Target, a bacterial cytoplasmic protein: MVIGACKIVLRIPDSQSLKSKRYIVRKIKDRVRHRFNVSISEVDDQDLWQVTSIGFATVSNDRKIVQSTLDQVVNMVEDMGVGELLDYTIEIL

Starting nanobody, numbered sequentially: QVQLQESGGGLVQPGGSLRLSCAASGSDISKYAIGWYRQPPGKQREWVATITSQGITHYADSVKGRFAISRDNAKNTVYLQMNDLKPEDTAVYYCNAERLFFNSWGQGTQVTVSS

Structure prediction before any mutation:
């Protein structure tokens, strides 16, 4: 059993309230869950208006599938164009 | 796990410079993304700059060209060089160390820019 986890830190420059940030975070979660079999949530920075930390995880029997899924989620979030990716960290357990 | 201590804050005139330090203990900082945030009086904490574990830097538009973030992994320390300081840069400055399972904040250092 292979578990992969990723945390991204995303700057949302156009957000001017917690409400507008939460809307953008919801869009990200919904789009990702539609395409990928991952558990995904905002995991830190809930009180910041312009920064969010989003964590997601997946499980498979194949390390390459786990790595590919995590990489594709990061690419999708970048391609959505809703923010600037400040950093991300991937770990395969 | 990682403990952070900011230093280097103080009172400075507009146009002046300060260098903030974020000294880490309890863990090797080389694996962490390190961010600087600030909280102006009466406002929410806002992002200033980030340096990744790979040395890639990101800046808020309001500080680009004036601030420079750097890391010295041998000293387990991250720096924020702040040049051409303005009254709107007045805030408590916090450093943040982030890794997959951990998110640590320092206690903050006060920066005051006044004429």
């Amino acid at each position: 059993m292979v578990i992969g986890a990723c945390k991204i830190v995303l700057r949302i420059p156009d957000s001017q309230s917690l409400k507008s940030k939460r809307y953008i975070v919801r869009k990200i979660k919904d789009r990702v869950r539609h395409r990928f079999n991952v558990s995904i949530s905002e995991v830190d920075d809930q009180d910041l208006w312009q920064v969010t930390s989003i964590g997601f995880a997946t499980v498979s029997n194949d390390r390459k599938i786990v790595q590919s899924t995590l990489d594709q989620v990061v690419n999708m979030v970048e391609d959505m164009g809703v923010g600037e990716l400040l950093d991300y960290t991937i770990e395969i357990l | 796990q990682v403990q952070l201590q900011e230093s280097g804050g103080g009172l400075v005139q507009p146009g002046g410079s300060l260098r903030l330090s974020c000294a880490a203990s309890g863990s090797d900082i080389s694996k962490y993304a390190i961010g600087w945030y600030r909280q102006p009086p009466g406002k929410q904490r806002e992002w200033v700059a980030t340096i990744t574990s790979q040395g890639i830097t990101h800046y808020a538009d309001s500080v680009k060209g004036r601030f420079a973030i750097s890391r010295d992994n041998a000293k387990n320390t991250v720096y924020l060089q702040m040049n051409d300081l303005k009254p709107e840069d007045t805030a408590v400055y916090y450093c943040n160390a982030e890794r997959l399972f951990f998110n640590s904040w320092g206690q903050g250092t006060q920066v005051t820019v006044s004429s």

All structures and mutational effects were predicted by computation, not measured experimentally.

## Round 1

Mutating the binder's glutamate 98 to glutamine and leucine 100 to aspartate was predicted to be deleterious. Glu98 had formed a salt bridge with target Lys7, while Leu100 lay against target Ala5, Cys6, Lys7, Thr89 and Glu91. Burying a charge there may have been costly, but the mutant could not be placed reliably.

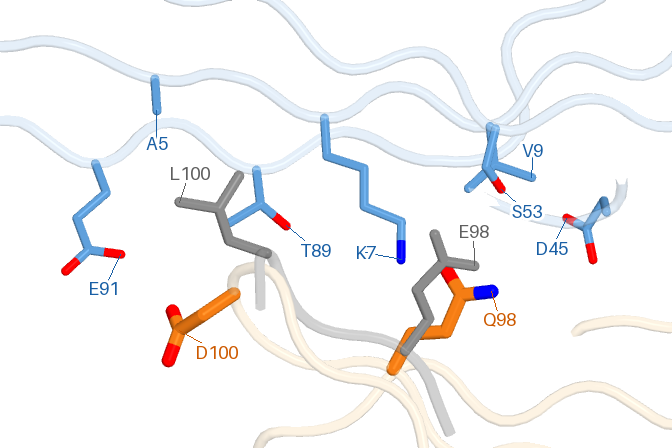
Glutamate 98 to glutamine and leucine 100 to aspartate near target Lys7, with old side chains gray, new ones orange and target residues blue. Only one of the repeated predictions is pictured each time, with dashes for its possible hydrogen bonds; a bond that most other predictions lack is treated as absent in the text.

## Round 2

With glutamate 98 changed to tryptophan and asparagine 103 to arginine, the nanobody was predicted to bind worse. Tryptophan could not reproduce the salt bridge, and arginine replaced a compact neighbor of target Asp44. Crowding was plausible, although the new geometry was uncertain.

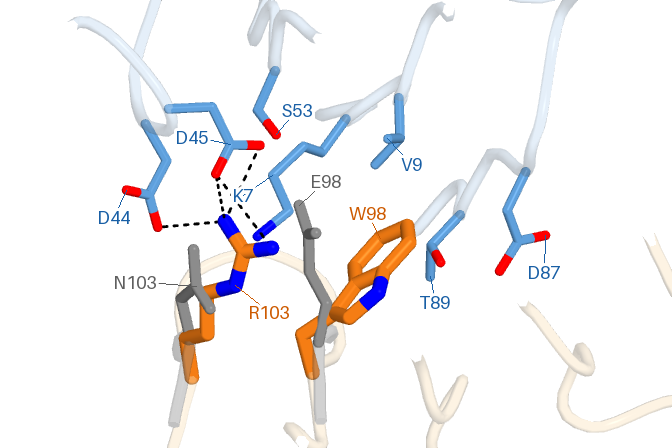
Glutamate 98 to tryptophan and asparagine 103 to arginine, near target Lys7 and Asp44.

## Round 3

Threonine 50 to glutamate plus glutamate 98 to glutamine was predicted to destabilize the complex. Thr50 had grazed target Leu86, probably a poor partner for a carboxylate, but no dependable structure emerged to support this explanation.

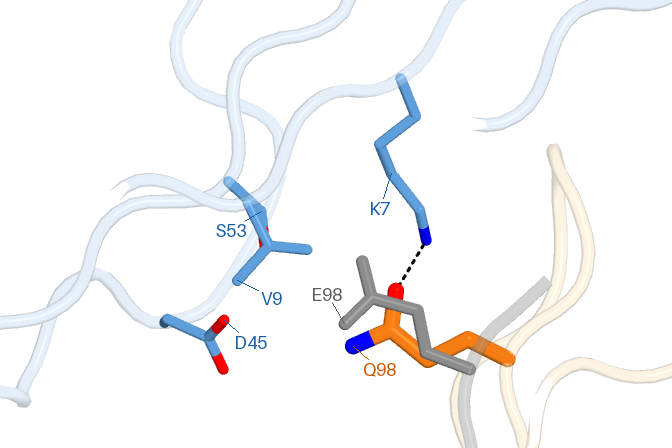
Glutamate 98 to glutamine, near target Lys7 and Ser53.

## Round 4

Changing arginine 99 to lysine and asparagine 103 to glutamate was predicted to be deleterious. Arg99 had made a salt bridge with target Glu91. The shorter lysine might have reached it less easily, and target Asp44 and Asp45 might have repelled Glu103, though the new contacts were unresolved.

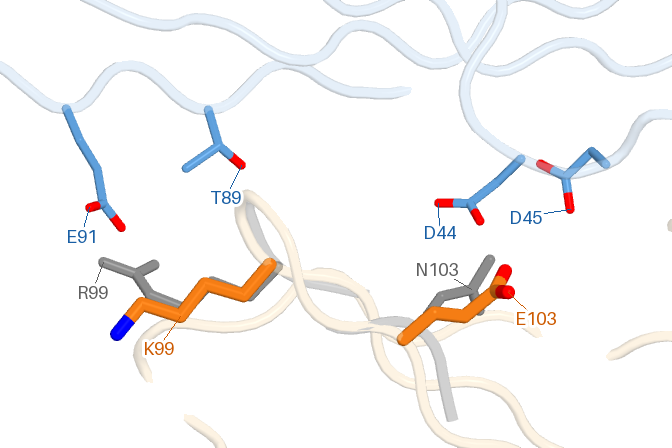
Arginine 99 to lysine and asparagine 103 to glutamate, near target Glu91 and Asp44.

## Round 5

Threonine 52 to isoleucine with leucine 100 to phenylalanine gave worse predicted binding. Isoleucine removed a hydroxyl beside target Asp87, and phenylalanine may have been too broad for leucine's site. The binder's orientation remained in doubt.

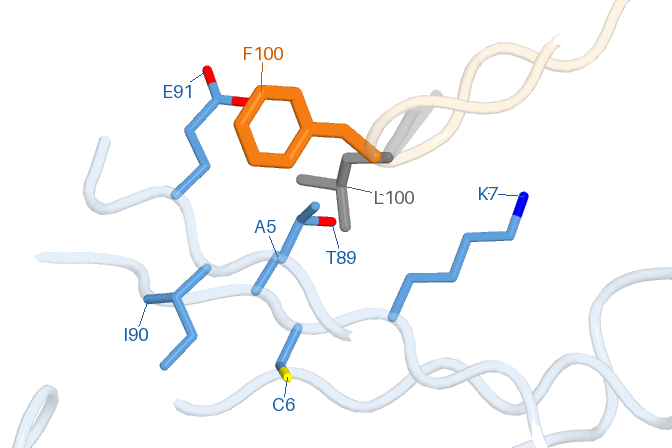
Leucine 100 to phenylalanine, near target Ala5, Cys6 and Lys7.

## Round 6

Arginine 99 to glutamate and leucine 100 to tyrosine were together predicted to destabilize the complex. No trustworthy arrangement was found, but the charge reversal ruled out the salt bridge to target Glu91, and tyrosine again put a ring in leucine's place. The starting design remained the baseline.

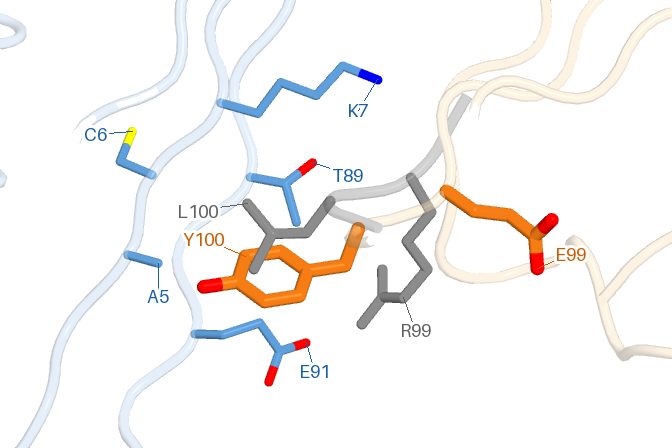
Arginine 99 to glutamate and leucine 100 to tyrosine, near target Lys7 and Glu91.

## Round 7

Mutating threonine 52 to asparagine and histidine 58 to phenylalanine was predicted to be strongly beneficial. In this CDR2 pair, Asn52 still touched target Asp87 and added a hydrogen bond to the target backbone at Leu86. Phe58 gave up histidine's hydrogen bonds and rested against target Glu84 and Leu86.

Elsewhere, binder Trp47 and Ser53 gained backbone hydrogen bonds to target Gln50 and Asp87, respectively, and binder Thr50 settled against Leu86. Better backbone bonding and nonpolar packing apparently outweighed the accompanying loss of binder Arg99's salt bridge. Both mutations entered the baseline.

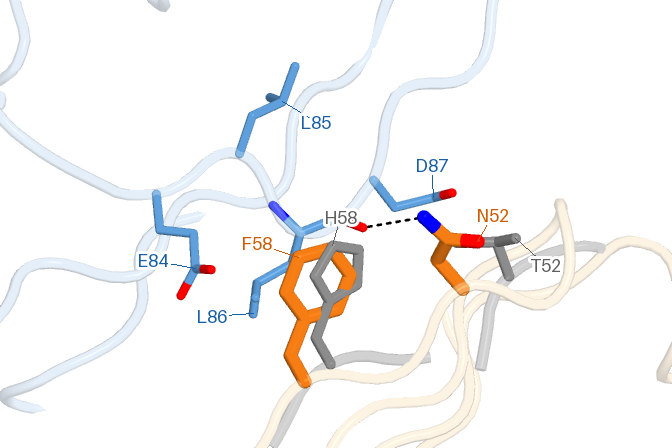
Threonine 52 to asparagine and histidine 58 to phenylalanine, along target Glu84 through Asp87.

## Round 8

Threonine 50 to valine with glutamate 98 to lysine was predicted to be neutral, so the baseline stood. Val50 preserved the contact with target Leu86. Lys98 formed a salt bridge with target Asp45 instead of Lys7, suggesting that this mixed-charge patch could accommodate either sign.

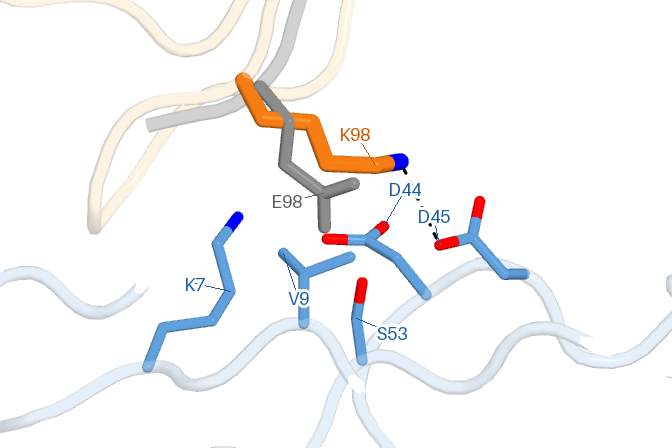
Glutamate 98 to lysine, near target Lys7, Val9 and Asp45.

## Round 9

A variant combining glutamate 98 to phenylalanine and phenylalanine 101 to leucine was predicted to bind far worse. Phe98 touched target Val9 and Asp87 but lost the polar links to target Lys7 and Ser53, while position 101 lost its marginal contact with target Glu91. Backbone hydrogen bonds elsewhere also disappeared, suggesting a wider disturbance.

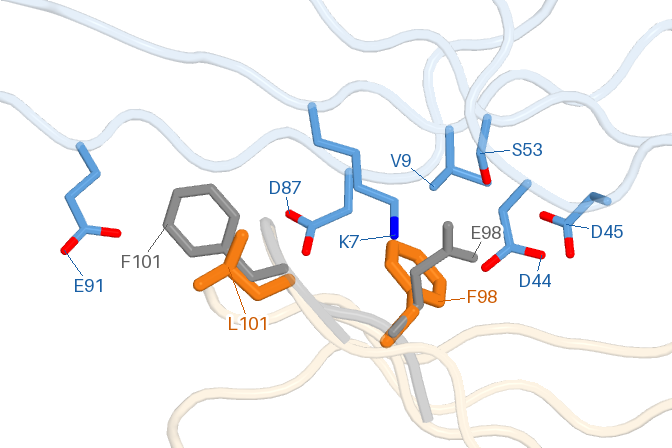
Glutamate 98 to phenylalanine and phenylalanine 101 to leucine, near target Val9 and Glu91.

## Round 10

Leucine 100 to asparagine with phenylalanine 101 to leucine was predicted to be severely deleterious. Leu100 had packed across the target strands bearing Lys7 and Glu91. A polar amide probably substituted poorly, although the mutant's placement was too uncertain to tell.

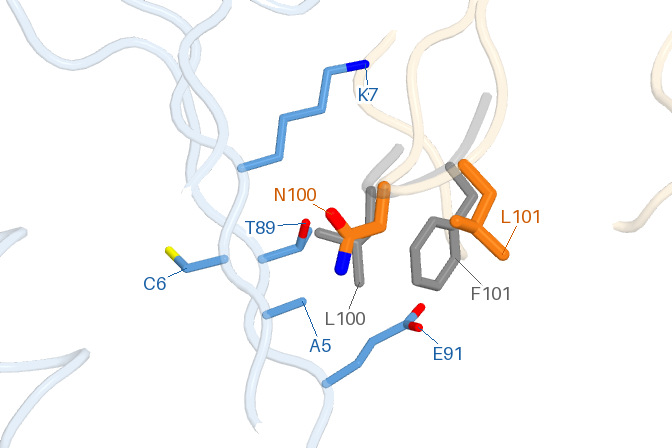
Leucine 100 to asparagine and phenylalanine 101 to leucine, near target Lys7 and Glu91.

## Round 11

Reverting phenylalanine 58 to histidine while changing arginine 99 to glutamate was predicted to weaken binding. His58 regained its hydrogen bond to target Glu84, and Glu99 kept the backbone bond to target Lys7, but backbone bonds to target Asp87 and Thr89 were lost. Either mutation could have been responsible.

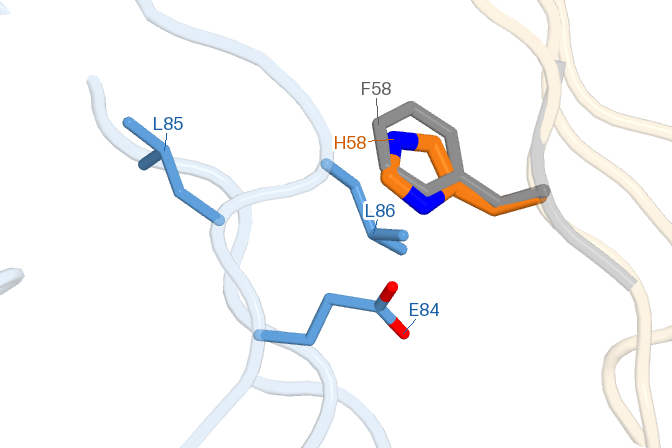
Phenylalanine 58 to histidine, near target Glu84 and Leu86.

## Round 12

Trimming threonine 50 to alanine and leucine 100 to glycine was predicted to destabilize the complex greatly. Both mutations removed packing atoms, beside target Leu86 and Ala5, respectively, and glycine may also have loosened CDR3. No convincing binding mode remained.

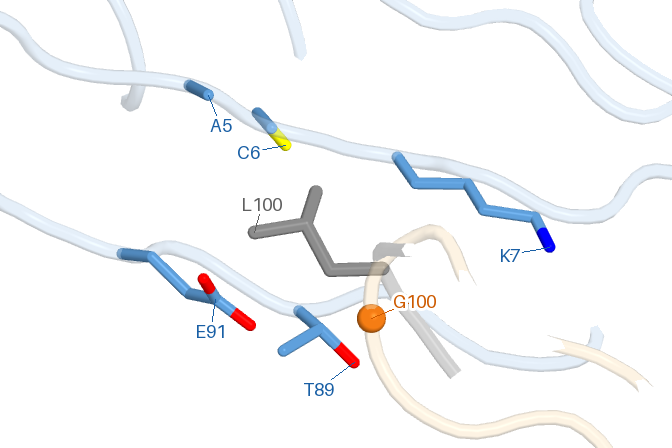
Leucine 100 to glycine, near target Ala5, Lys7 and Glu91.

## Round 13

Phenylalanine 58 to aspartate and phenylalanine 102 to aspartate gave far worse predicted binding. Asp58 still touched target Leu86 but brought a negative charge close to target Glu84, presumably causing repulsion. Asp102 lost the backbone hydrogen bond to target Lys7.

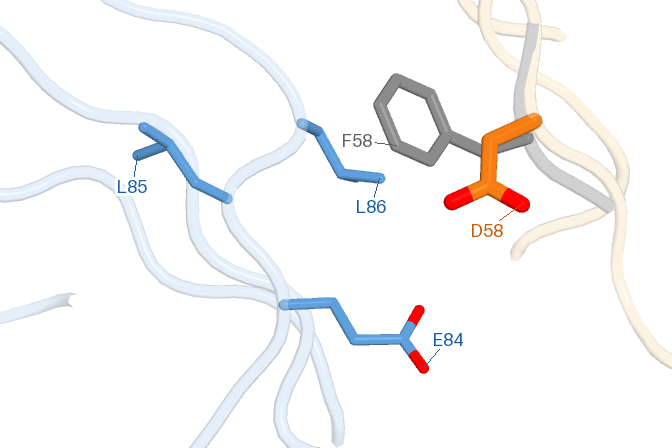
Phenylalanine 58 to aspartate, near target Glu84 and Leu86.

## Round 14

Threonine 50 to serine plus phenylalanine 102 to tryptophan was predicted to be strongly deleterious. Lacking threonine's methyl group, Ser50 only brushed target Leu86. Trp102 lost the backbone bond to target Lys7, perhaps because its bulk shifted the loop, and binder Ser53 lost its backbone bond to target Asp87.

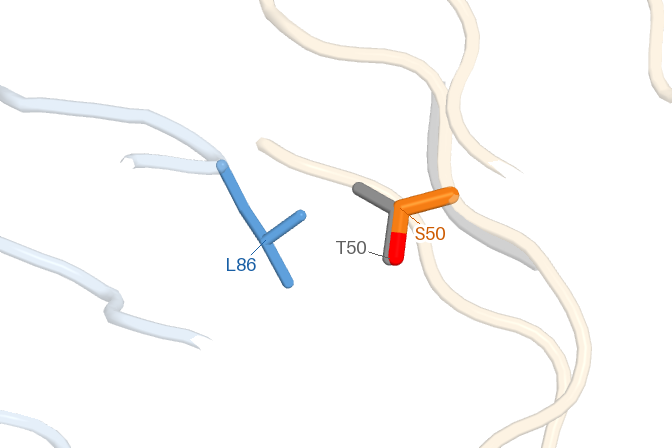
Threonine 50 to serine, beside target Leu86.

## Round 15

The predicted effect of phenylalanine 58 to tyrosine with glutamate 98 to asparagine was neutral. Tyr58 retained the ring packing and added a hydrogen bond to the target backbone at Leu85. Asn98 hydrogen-bonded to target Lys7 and Ser53, suggesting that the salt bridge was replaceable. Neither mutation was kept.

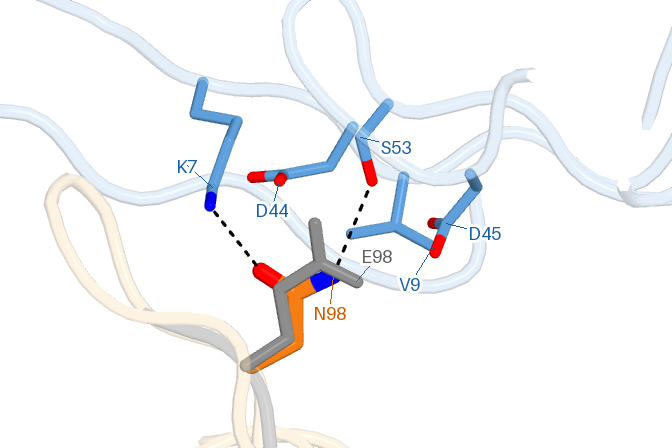
Glutamate 98 to asparagine, near target Lys7 and Ser53.

## Round 16

Phenylalanine 58 to tryptophan with asparagine 103 to tyrosine left predicted binding about the same. Trp58 covered target Glu84 and Leu86 as phenylalanine had, and Tyr103 maintained a hydrogen bond to target Asp45. Both sites apparently had room for larger side chains, but the baseline was unchanged.

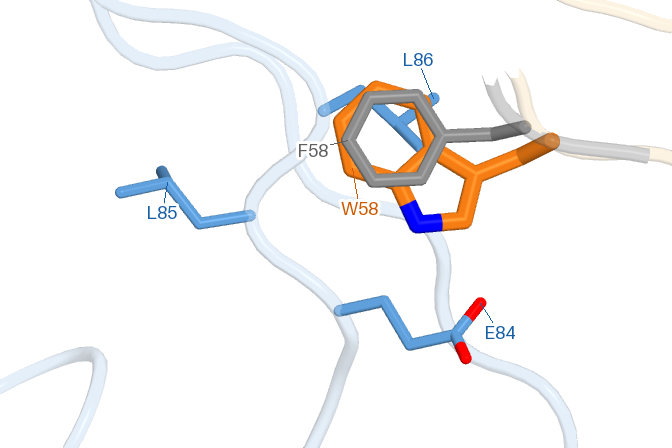
Phenylalanine 58 to tryptophan, near target Glu84 and Leu86.

## Round 17

Changing glutamine 54 to arginine and arginine 99 to alanine was predicted to stabilize the complex. Gln54 had made no lasting contact, whereas the longer, positive Arg54 formed a salt bridge with target Asp87, lay against target Tyr88 and hydrogen-bonded to its backbone. Ala99 kept the backbone bond to target Lys7.

Binder Thr50's packing and Leu100's backbone bond to target Thr89 were lost. The new contacts pointed to Arg54 as the source of the gain, but it was never tested alone. Both mutations joined the baseline.

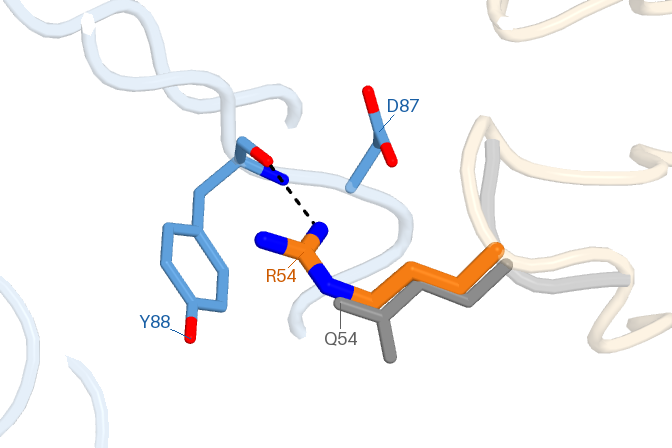
Glutamine 54 to arginine, near target Asp87 and Tyr88.

## Round 18

Serine 53 to threonine with phenylalanine 102 to glycine was predicted to be neutral and was not adopted. Thr53 preserved the hydrogen bonds to target Asp87 and added some packing. Gly102 kept the backbone bond to target Lys7, implying that the main chain mattered more here than the ring.

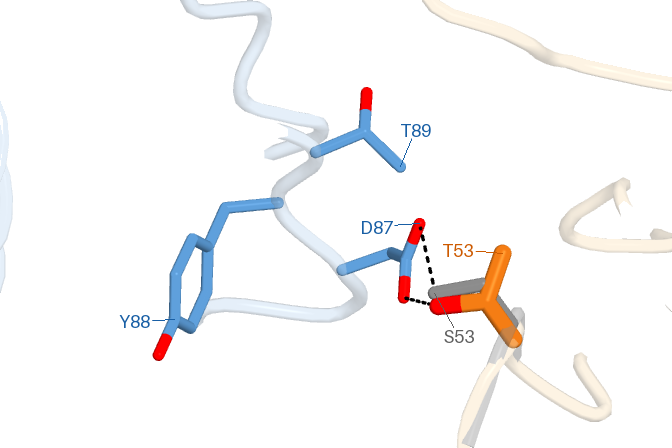
Serine 53 to threonine, near target Asp87, Tyr88 and Thr89.

## The resulting design

The best design, predicted to bind far better than the start, combined threonine 52 to asparagine, glutamine 54 to arginine, histidine 58 to phenylalanine and arginine 99 to alanine.

Final sequence: QVQLQESGGGLVQPGGSLRLSCAASGSDISKYAIGWYRQPPGKQREWVATINSRGITFYADSVKGRFAISRDNAKNTVYLQMNDLKPEDTAVYYCNAEALFFNSWGQGTQVTVSS

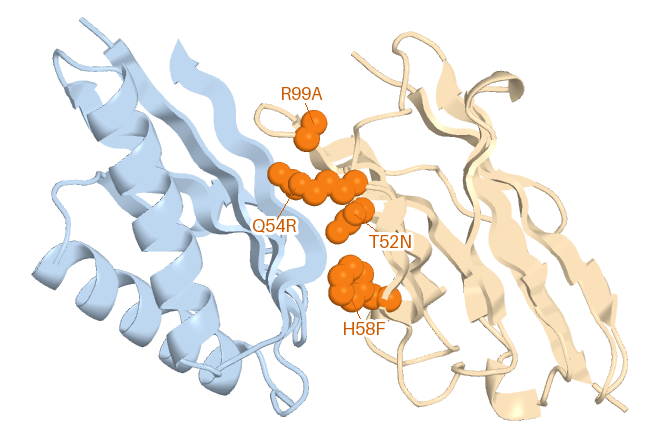
The final complex, with the target pale blue, the binder pale orange and the mutated side chains as orange spheres.

The predictions favored a CDR2 fitted to the target strand from Glu84 to Tyr88, with Asn52 bonding to its backbone, serine or threonine at 53 and arginine at 54 engaging Asp87, and phenylalanine, tyrosine or tryptophan at 58 covering Leu86. The framework supplied further packing, never varied here, around target Leu48, Trp49 and Val51.

In CDR3, they favored leucine at 100, backbone hydrogen bonds from 99 and 102 to target Lys7, and a polar residue at 98 able to pair with target Lys7 or Asp45. Disfavored designs included those with any tested replacement of Leu100, aromatics at 98, aspartate at 58, aspartate or tryptophan at 102, or a smaller or acidic residue at 50. Because mutations always came in pairs, these individual preferences remained inferences.